# Tuning a minibinder against a Ligilactobacillus minor capsid protein

The target, a minor capsid protein from Ligilactobacillus, or possibly one domain of it: MMPLVSRKLCKQSISLLKESAKKDRFGKSVTTTTGTEIKNVLVQEQTIYSGTNDNRQVTANAVAFLFDKISSPMPQLDRHSVGKKIEYHGQQWTITNLVTNYYPTNPNKVFSYEIEVL

The starting binder, 63 residues long: SEEENDPSKRELIELLRESLREYKKEGGENDEELRAFRAMAKRSGSRHKDIPLAQAMAEAVRS

Modelled complex:
Amino acid sequence: MMPLVSRKLCKQSISLLKESAKKDRFGKSVTTTTGTEIKNVLVQEQTIYSGTNDNRQVTANAVAFLFDKISSPMPQLDRHSVGKKIEYHGQQWTITNLVTNYYPTNPNKVFSYEIEVL
Amino acid sequence: SEEENDPSKRELIELLRESLREYKKEGGENDEELRAFRAMAKRSGSRHKDIPLAQAMAEAVRS
């Protein structure tokens, strides 16, 4: 059965970045970054504000939408993903918020992620 | 008169409506994926009201 969300909507890719710190032979910290490419993603670049009219702050400049059955591989994300980075169009973006949408019939099965980044 | 269009938003609405129509032909109104999409559309319409996809999802489910 075809997925409800068409692949025609999700033509972009992002990479989820993972940073690891380890020490070299002299005890100096060295940071290593690896990426996992996720294909069939929809990214919408839009400035998102939060707060009151007088004290509004930018909370995101893009949202990446990942859908079950379309985005591949589908990652496991949670609140600890906030603060980690993605790569999109050759630039690094920091995850500022994560919305997880579940299937109503199975609250442990992810239907979609909305990854807000700056 | 000129109509102010966002080509990205309009294309998203059309694609979503087409996908919903085709999906409903094979499933039913109580299908779990359709219910999940409608719930997402409602939540995203409230949270991301300025994002074209959120607007398009809200519009597409009104049919």

The site centred on a set of target strands bearing Leu42, Phe65, Phe67 and Phe111, with the polar Gln44, Glu114 and Glu116 among them. The binder's first helix lay against the target's N-terminal stretch around Leu4 and Leu9. Its second ran from the target's Tyr103–Thr105 loop across the strands, and the following loop and third helix reached target Gln44.

The structures and the effects of every sequence change were computed, not measured. Each candidate was ranked on its predicted interface against the working design, the best one up to that point.

## Gly27 to Ala, Phe37 to Trp

The first candidate ranked lower than the starting design. Ala27 made no lasting contact, while Trp37 met the same target residues as the phenylalanine: Leu4, Val5 and Phe111. Nearby, binder Glu33 lost its hydrogen bond to the target's Leu4 backbone, and binder Met40 left target Phe65. The larger ring may have nudged the helix aside.

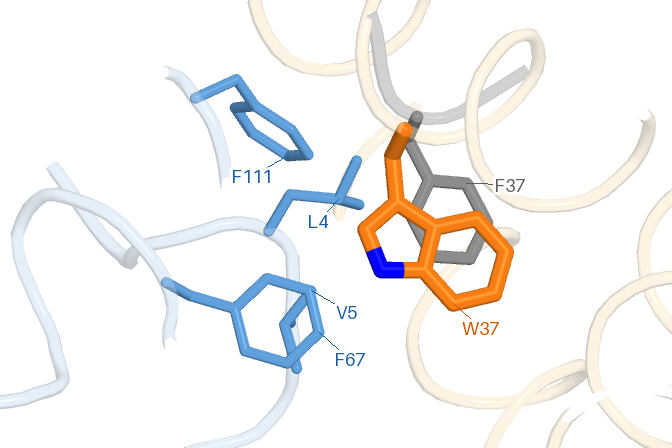
Phe37 to Trp beside target Leu4, Val5, Phe67 and Phe111, with the old side chain gray, the new one orange and the target's residues blue. Throughout, dashed lines are the polar contacts of just the one model drawn; only those that persist from model to model count as bonds in the text.

## Arg35 to Phe, Phe37 to Trp

This pair ranked lower. Arg35 had rested on target Pro104, which Phe35 only grazed, and Trp37 lost target Val5. Tryptophan had now appeared in two lower-ranking candidates, hinting at limited room, though it was never tested alone.

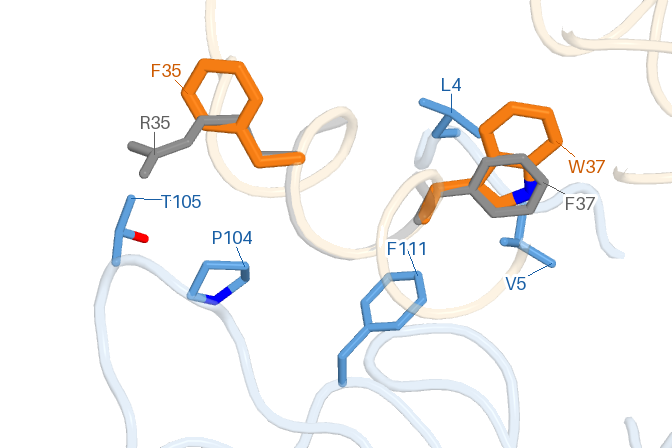
Phe37 to Trp and Arg35 to Phe, with target Leu4, Val5, Pro104 and Phe111.

## Leu15 to Val, Leu16 to Met, Pro52 to Ala

Together these ranked far lower, and the binder could not be placed reliably. Both leucines had touched target Leu9, and Pro52 had met target Gln44 at the start of the third helix. With no trustworthy structure, the cause stayed open.

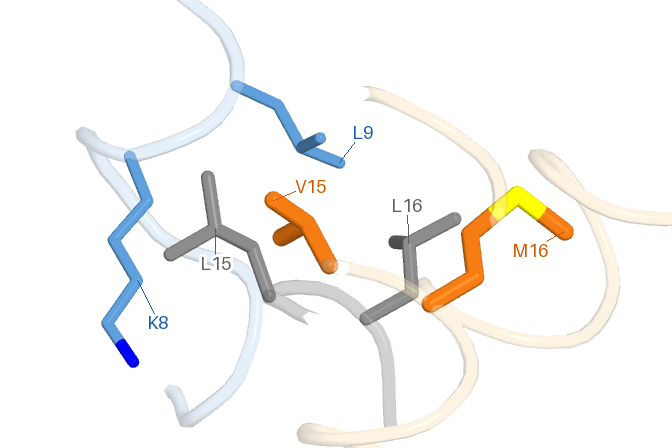
Leu15 to Val and Leu16 to Met near target Lys8 and Leu9.

## Leu12 to Ile, Ala36 to Glu

The candidate ranked far lower, with no dependable binding position. Leu12 had touched target Leu9, and Ala36 had nestled against target Tyr103 and Phe111. A long, charged glutamate would plausibly fit poorly against those rings, but the branched isoleucine may also have contributed.

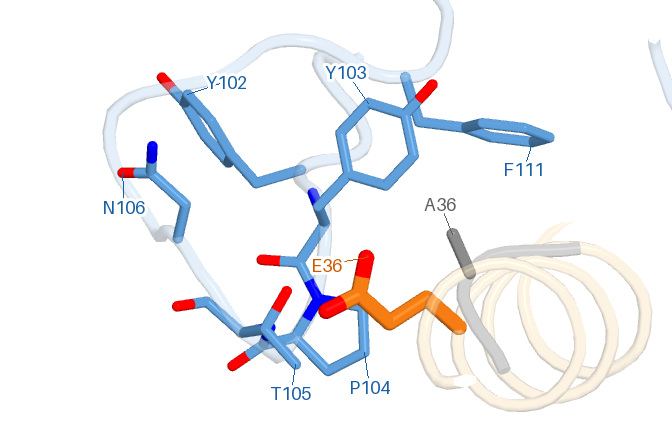
Ala36 to Glu, laid onto the earlier design's pose, near target Tyr103, Pro104 and Phe111.

## Leu15 to Ile, Ala36 to Gly

Here too the ranking was far lower and the placement uncertain. Isoleucine offered similar bulk to the leucine that had met target Lys8 and Leu9. Glycine removed the methyl group facing target Tyr103 and Phe111, and it tends to loosen helices, making it the likelier suspect.

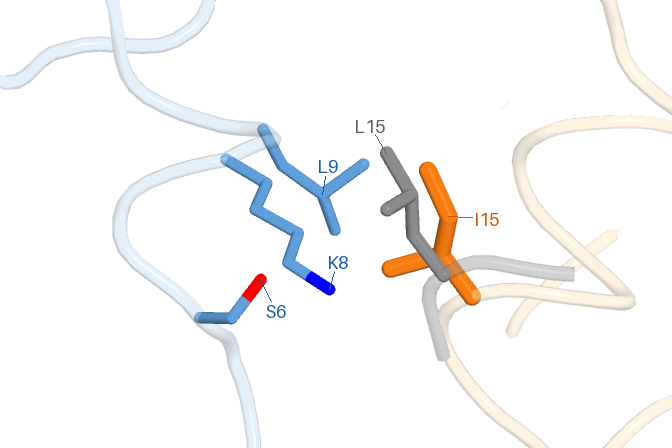
Leu15 to Ile beside target Ser6, Lys8 and Leu9.

## Leu15 to Val, Leu20 to Phe, Ser44 to Asn

These substitutions ranked far lower. Val15 let go of target Lys8, and Phe20 stayed on target Leu4. Asn44 kept the serine's hydrogen bond to target Glu114 and also reached target Phe65. Meanwhile binder Met40 lost target Phe65, Ser112 and Glu114, so the larger asparagine may have crowded it.

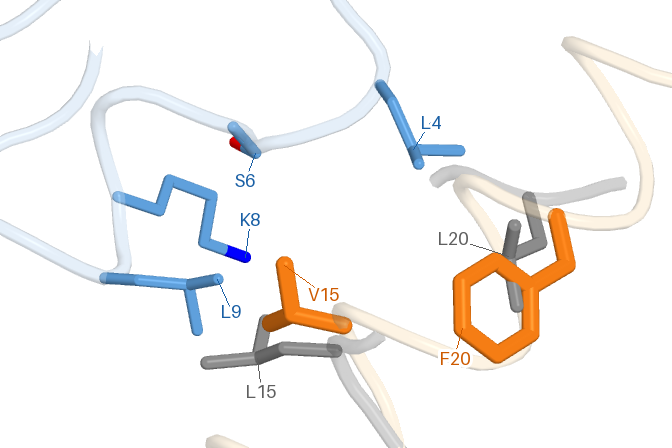
Leu15 to Val and Leu20 to Phe, with target Leu4, Lys8 and Leu9.

## Glu32 to Val, Arg43 to Leu

The pair ranked lower. Val32 still touched target Thr105 but could not hydrogen-bond to it as the glutamate had. Arg43 had bonded to target Asn101 and the Thr100 backbone, whereas Leu43 found no consistent partner. Losing these polar links probably weakened the predicted interface.

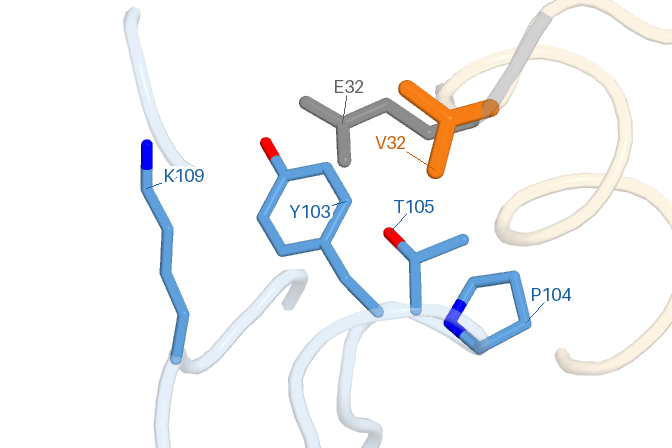
Glu32 to Val by target Tyr103, Pro104 and Thr105.

## Phe37 to Leu, Asp50 to Lys, Leu53 to Phe

This trio ranked higher and became the working design. Phe53 kept the leucine's contacts with target Leu42, Gln44 and Phe65 and the backbone hydrogen bond to Gln44, and added target Phe67. Lys50 lay against target Gln46, which the aspartate had only brushed. Leu37 held target Leu4 and Phe111 but gave up Val5. Fuller coverage of the aromatic patch is an appealing explanation, though the credit cannot be divided.

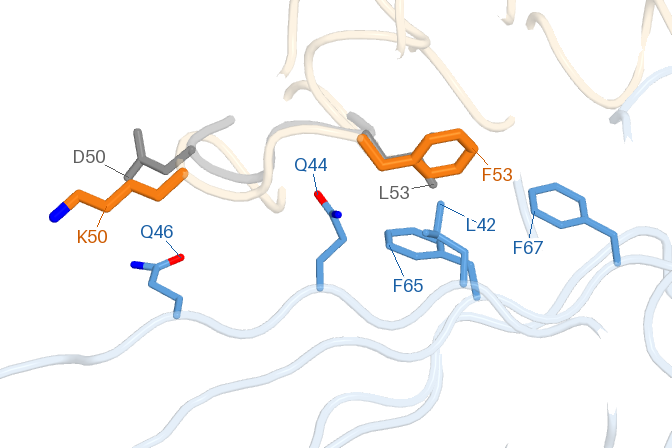
Leu53 to Phe and Asp50 to Lys, with target Leu42, Gln44, Gln46, Phe65 and Phe67.

## Leu12 to Phe

On its own, this substitution ranked higher and was carried forward. In the working design, Leu12 had only skimmed target Leu9 and Gln44. The phenylalanine settled against both and reached target Leu42, while binder Phe53 gained target Leu9. The ring apparently filled a gap, knitting a hydrophobic cluster that outweighed the lost hydrogen bond between binder His48 and target Glu114.

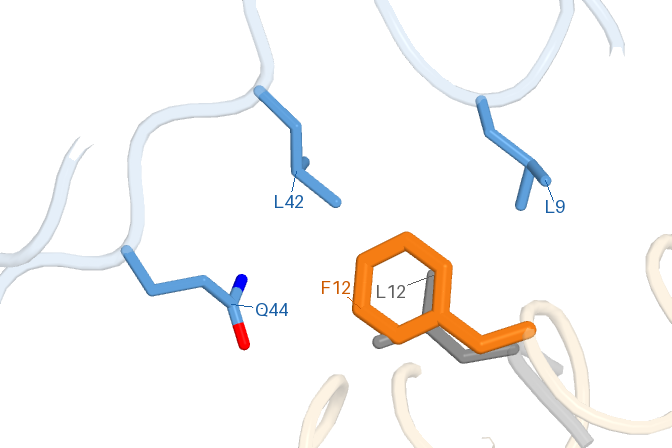
Leu12 to Phe beside target Leu9, Leu42 and Gln44.

## Leu16 to Phe, Glu33 to Pro, Ile51 to Val

The combination ranked lower. Glu33 had hydrogen-bonded to the target's Leu4 backbone and formed a salt bridge with target Lys69. Proline, which can also strain a helix, did neither and touched only target Tyr103. The shorter Val51 lost target Val63, and Phe16 simply stayed on target Leu9. The missing glutamate looked like the main cost.

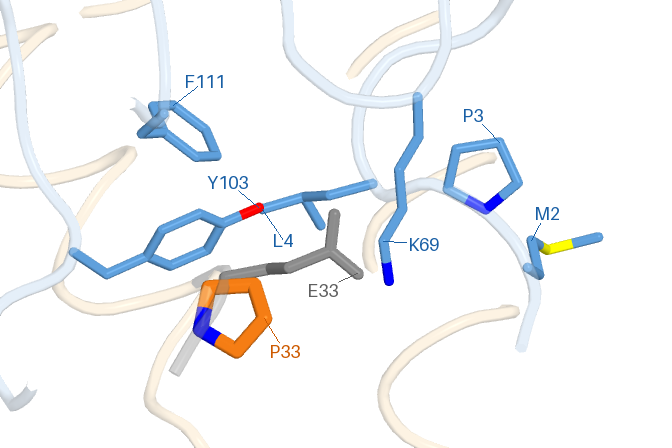
Glu33 to Pro among target Leu4, Lys69, Tyr103 and Phe111.

## Tyr23 to Asn, Ala36 to Ser, Phe53 to Leu

This candidate ranked far lower and yielded no reliable complex. It removed one ring from target Met1 and Leu4 and another from the patch around target Phe65 and Phe67. Every replacement of Ala36, whether larger, smaller or more polar, had now coincided with uncertain placement, although always alongside other substitutions.

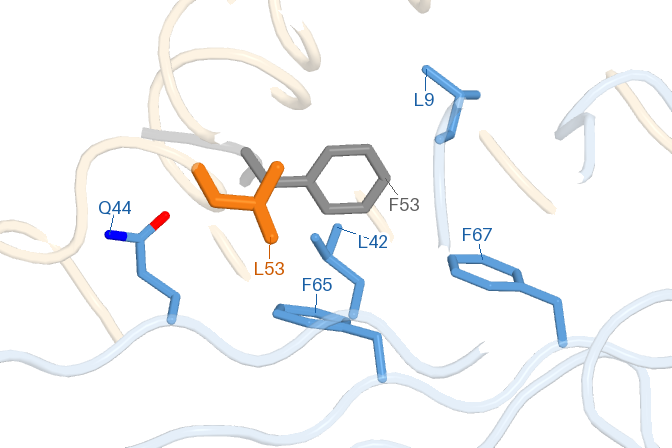
Phe53 to Leu, with target Leu9, Leu42, Gln44, Phe65 and Phe67.

## Phe12 to Val, Leu37 to Ile

A far lower ranking followed. Val12 held none of the phenylalanine's contacts with target Leu9, Leu42 and Gln44, while Ile37 matched the leucine's on target Leu4 and Phe111. Binder Met40 also slipped off target Phe65 and Ser112. The result fitted the idea that position 12 needed reach.

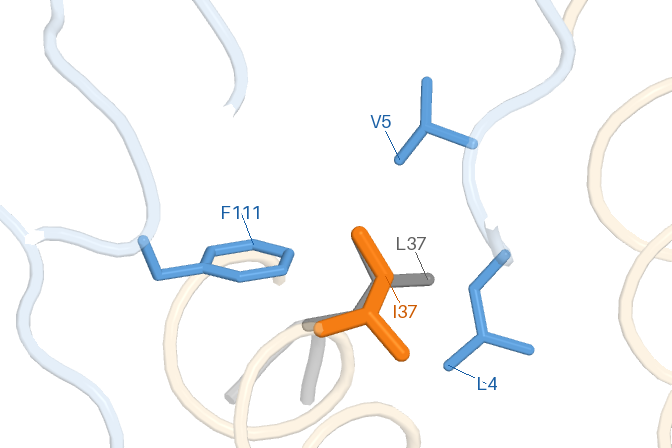
Leu37 to Ile beside target Leu4, Val5 and Phe111.

## Leu15 to Ile, His48 to Tyr

The pair ranked higher, and both joined the working design. Binder His48 had engaged only target Glu116. The tyrosine hydrogen-bonded to target Glu114 and Glu116 and spread over target Ile48, Val63 and Phe65. A hydroxyl-tipped ring suits such a border between greasy and acidic surface, and probably drove the gain. Ile15 kept the leucine's contacts, which strengthened the suspicion against Gly36 in the earlier pairing.

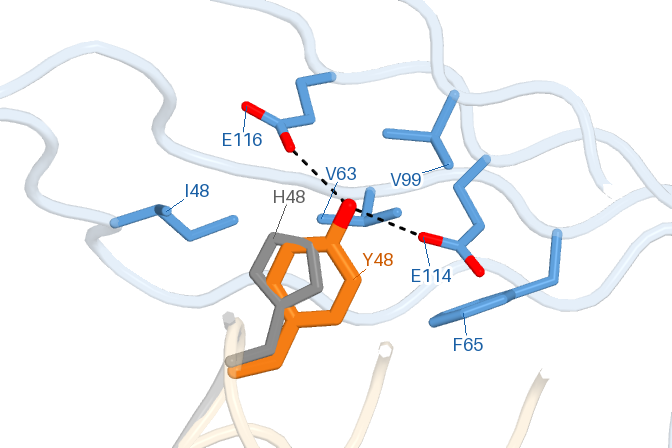
His48 to Tyr, with target Ile48, Val63, Phe65, Glu114 and Glu116.

## Glu26 to Tyr, Ser44 to Ala

The ranking stayed about level, so neither was kept. Tyr26, like the glutamate, hardly reached target Met1. Ala44 gave up the serine's hydrogen bond to target Glu114, which seemed dispensable, perhaps because binder Tyr48 now served that carboxylate.

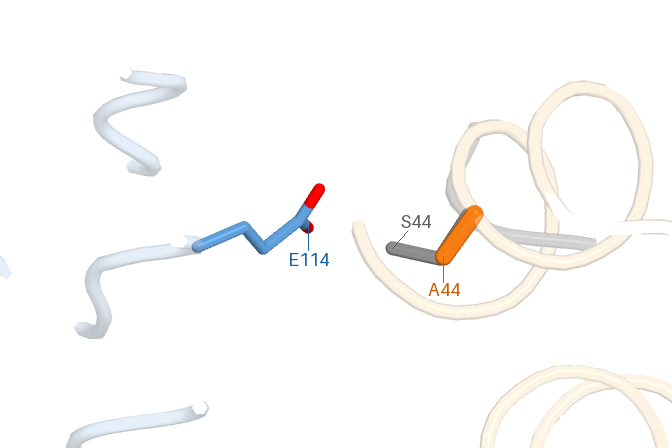
Ser44 to Ala next to target Glu114.

## Ile15 to Val, Ser19 to Asp, Glu32 to Lys

These ranked about the same, leaving the working design unchanged. Ser19 had touched target Leu4, whereas Asp19 hydrogen-bonded to the side chain and backbone of target Ser6. Against that, Lys32 lost the bond to target Thr105, and Val15 lost target Lys8. Gains and losses may have cancelled, and Val15 alone seemed unlikely to explain the earlier steep drops.

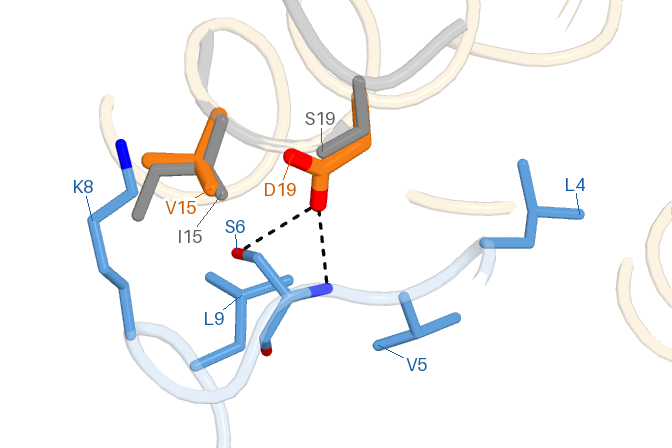
Ser19 to Asp and Ile15 to Val near target Leu4, Ser6, Lys8 and Leu9.

## Gly27 to Tyr, Glu32 to Asp

This candidate ranked higher and replaced the working design. Tyr27 reached target Met2, where glycine had offered no contact, and binder Tyr23 gained target Met2 and Pro3. Asp32 kept the glutamate's links to target Tyr103 and Thr105, adding contact with Pro104 and a hydrogen bond to the Thr105 backbone. The shorter acid seemed to fit that loop more snugly, but either substitution could account for the rise.

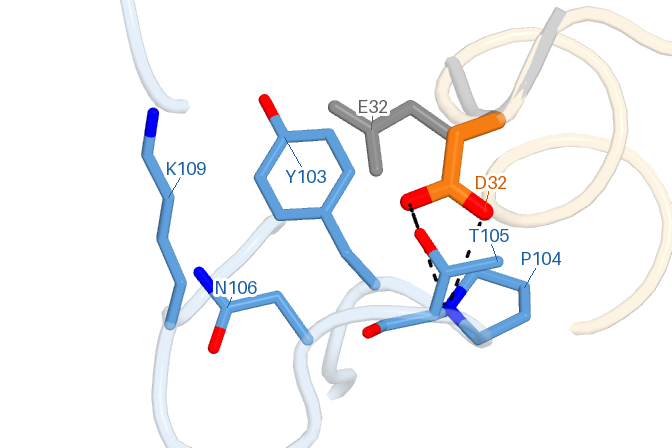
Glu32 to Asp beside target Tyr103, Pro104 and Thr105.

## Ile51 to His, Phe53 to Trp

The two ranked far lower. His51 kept target Gln46 and met Asn61, but lost Gln44, Ile48 and Val63. Trp53 lost target Phe65 and Phe67, along with the backbone hydrogen bond to Gln44. A polar ring on hydrophobic surface and an oversized one beside it may have unseated this end of the binder.

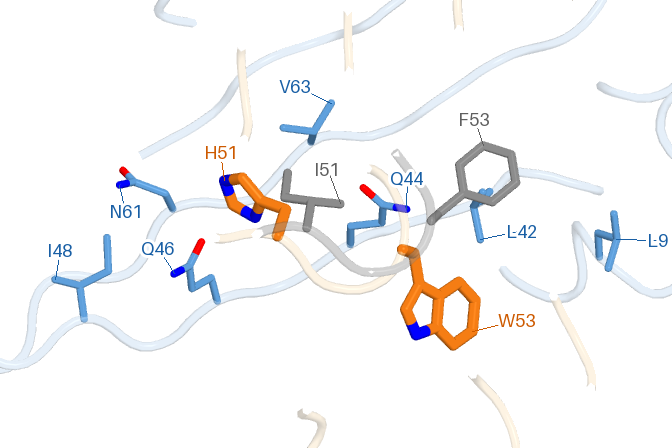
Phe53 to Trp and Ile51 to His, with target Leu42, Gln44, Gln46, Ile48, Asn61 and Val63.

## The final design

The best design overall carried Leu12 to Phe, Leu15 to Ile, Gly27 to Tyr, Glu32 to Asp, Phe37 to Leu, His48 to Tyr, Asp50 to Lys and Leu53 to Phe. It ranked far higher than the start, with a confidently predicted interface, though whether it really binds is unknown.

Its sequence: SEEENDPSKREFIEILRESLREYKKEYGENDDELRALRAMAKRSGSRYKKIPFAQAMAEAVRS

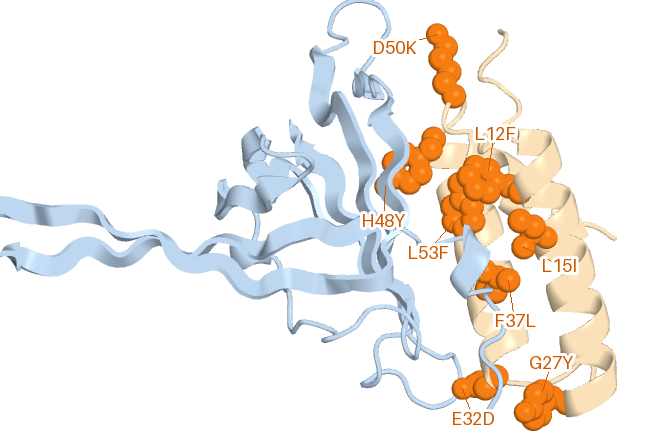
The final complex, with the target pale blue, the binder pale orange and side chains that differ from the start as orange spheres.

## What this target wants from a binder

The predictions favored well-fitted aromatic rings. Binder Phe12, against target Leu9 and Gln44, had the clearest support because it was tested alone. Binder Phe53 covered target Leu42, Phe65 and Phe67, and binder Tyr48 joined hydrophobic packing to hydrogen bonds with target Glu114 and Glu116. At the edge, binder Tyr23 and Tyr27 met the target's N-terminus.

Between these, the favored designs kept modest nonpolar side chains: binder Ala36 against target Tyr103 and Phe111, Leu37 on target Leu4, Met40 across the strands and Ile51 on target Ile48 and Val63. Their polar anchors were binder Asp32 to target Thr105, Glu33 to target Lys69 and the Leu4 backbone, and Arg43 to target Asn101.

The predictions argued against replacing binder Ala36, shrinking position 12, putting tryptophan at 37 or 53, placing histidine at 51 or asparagine at 44, and trading the polar anchors for nonpolar residues. Those warnings all came from combined substitutions, so each remains an inference.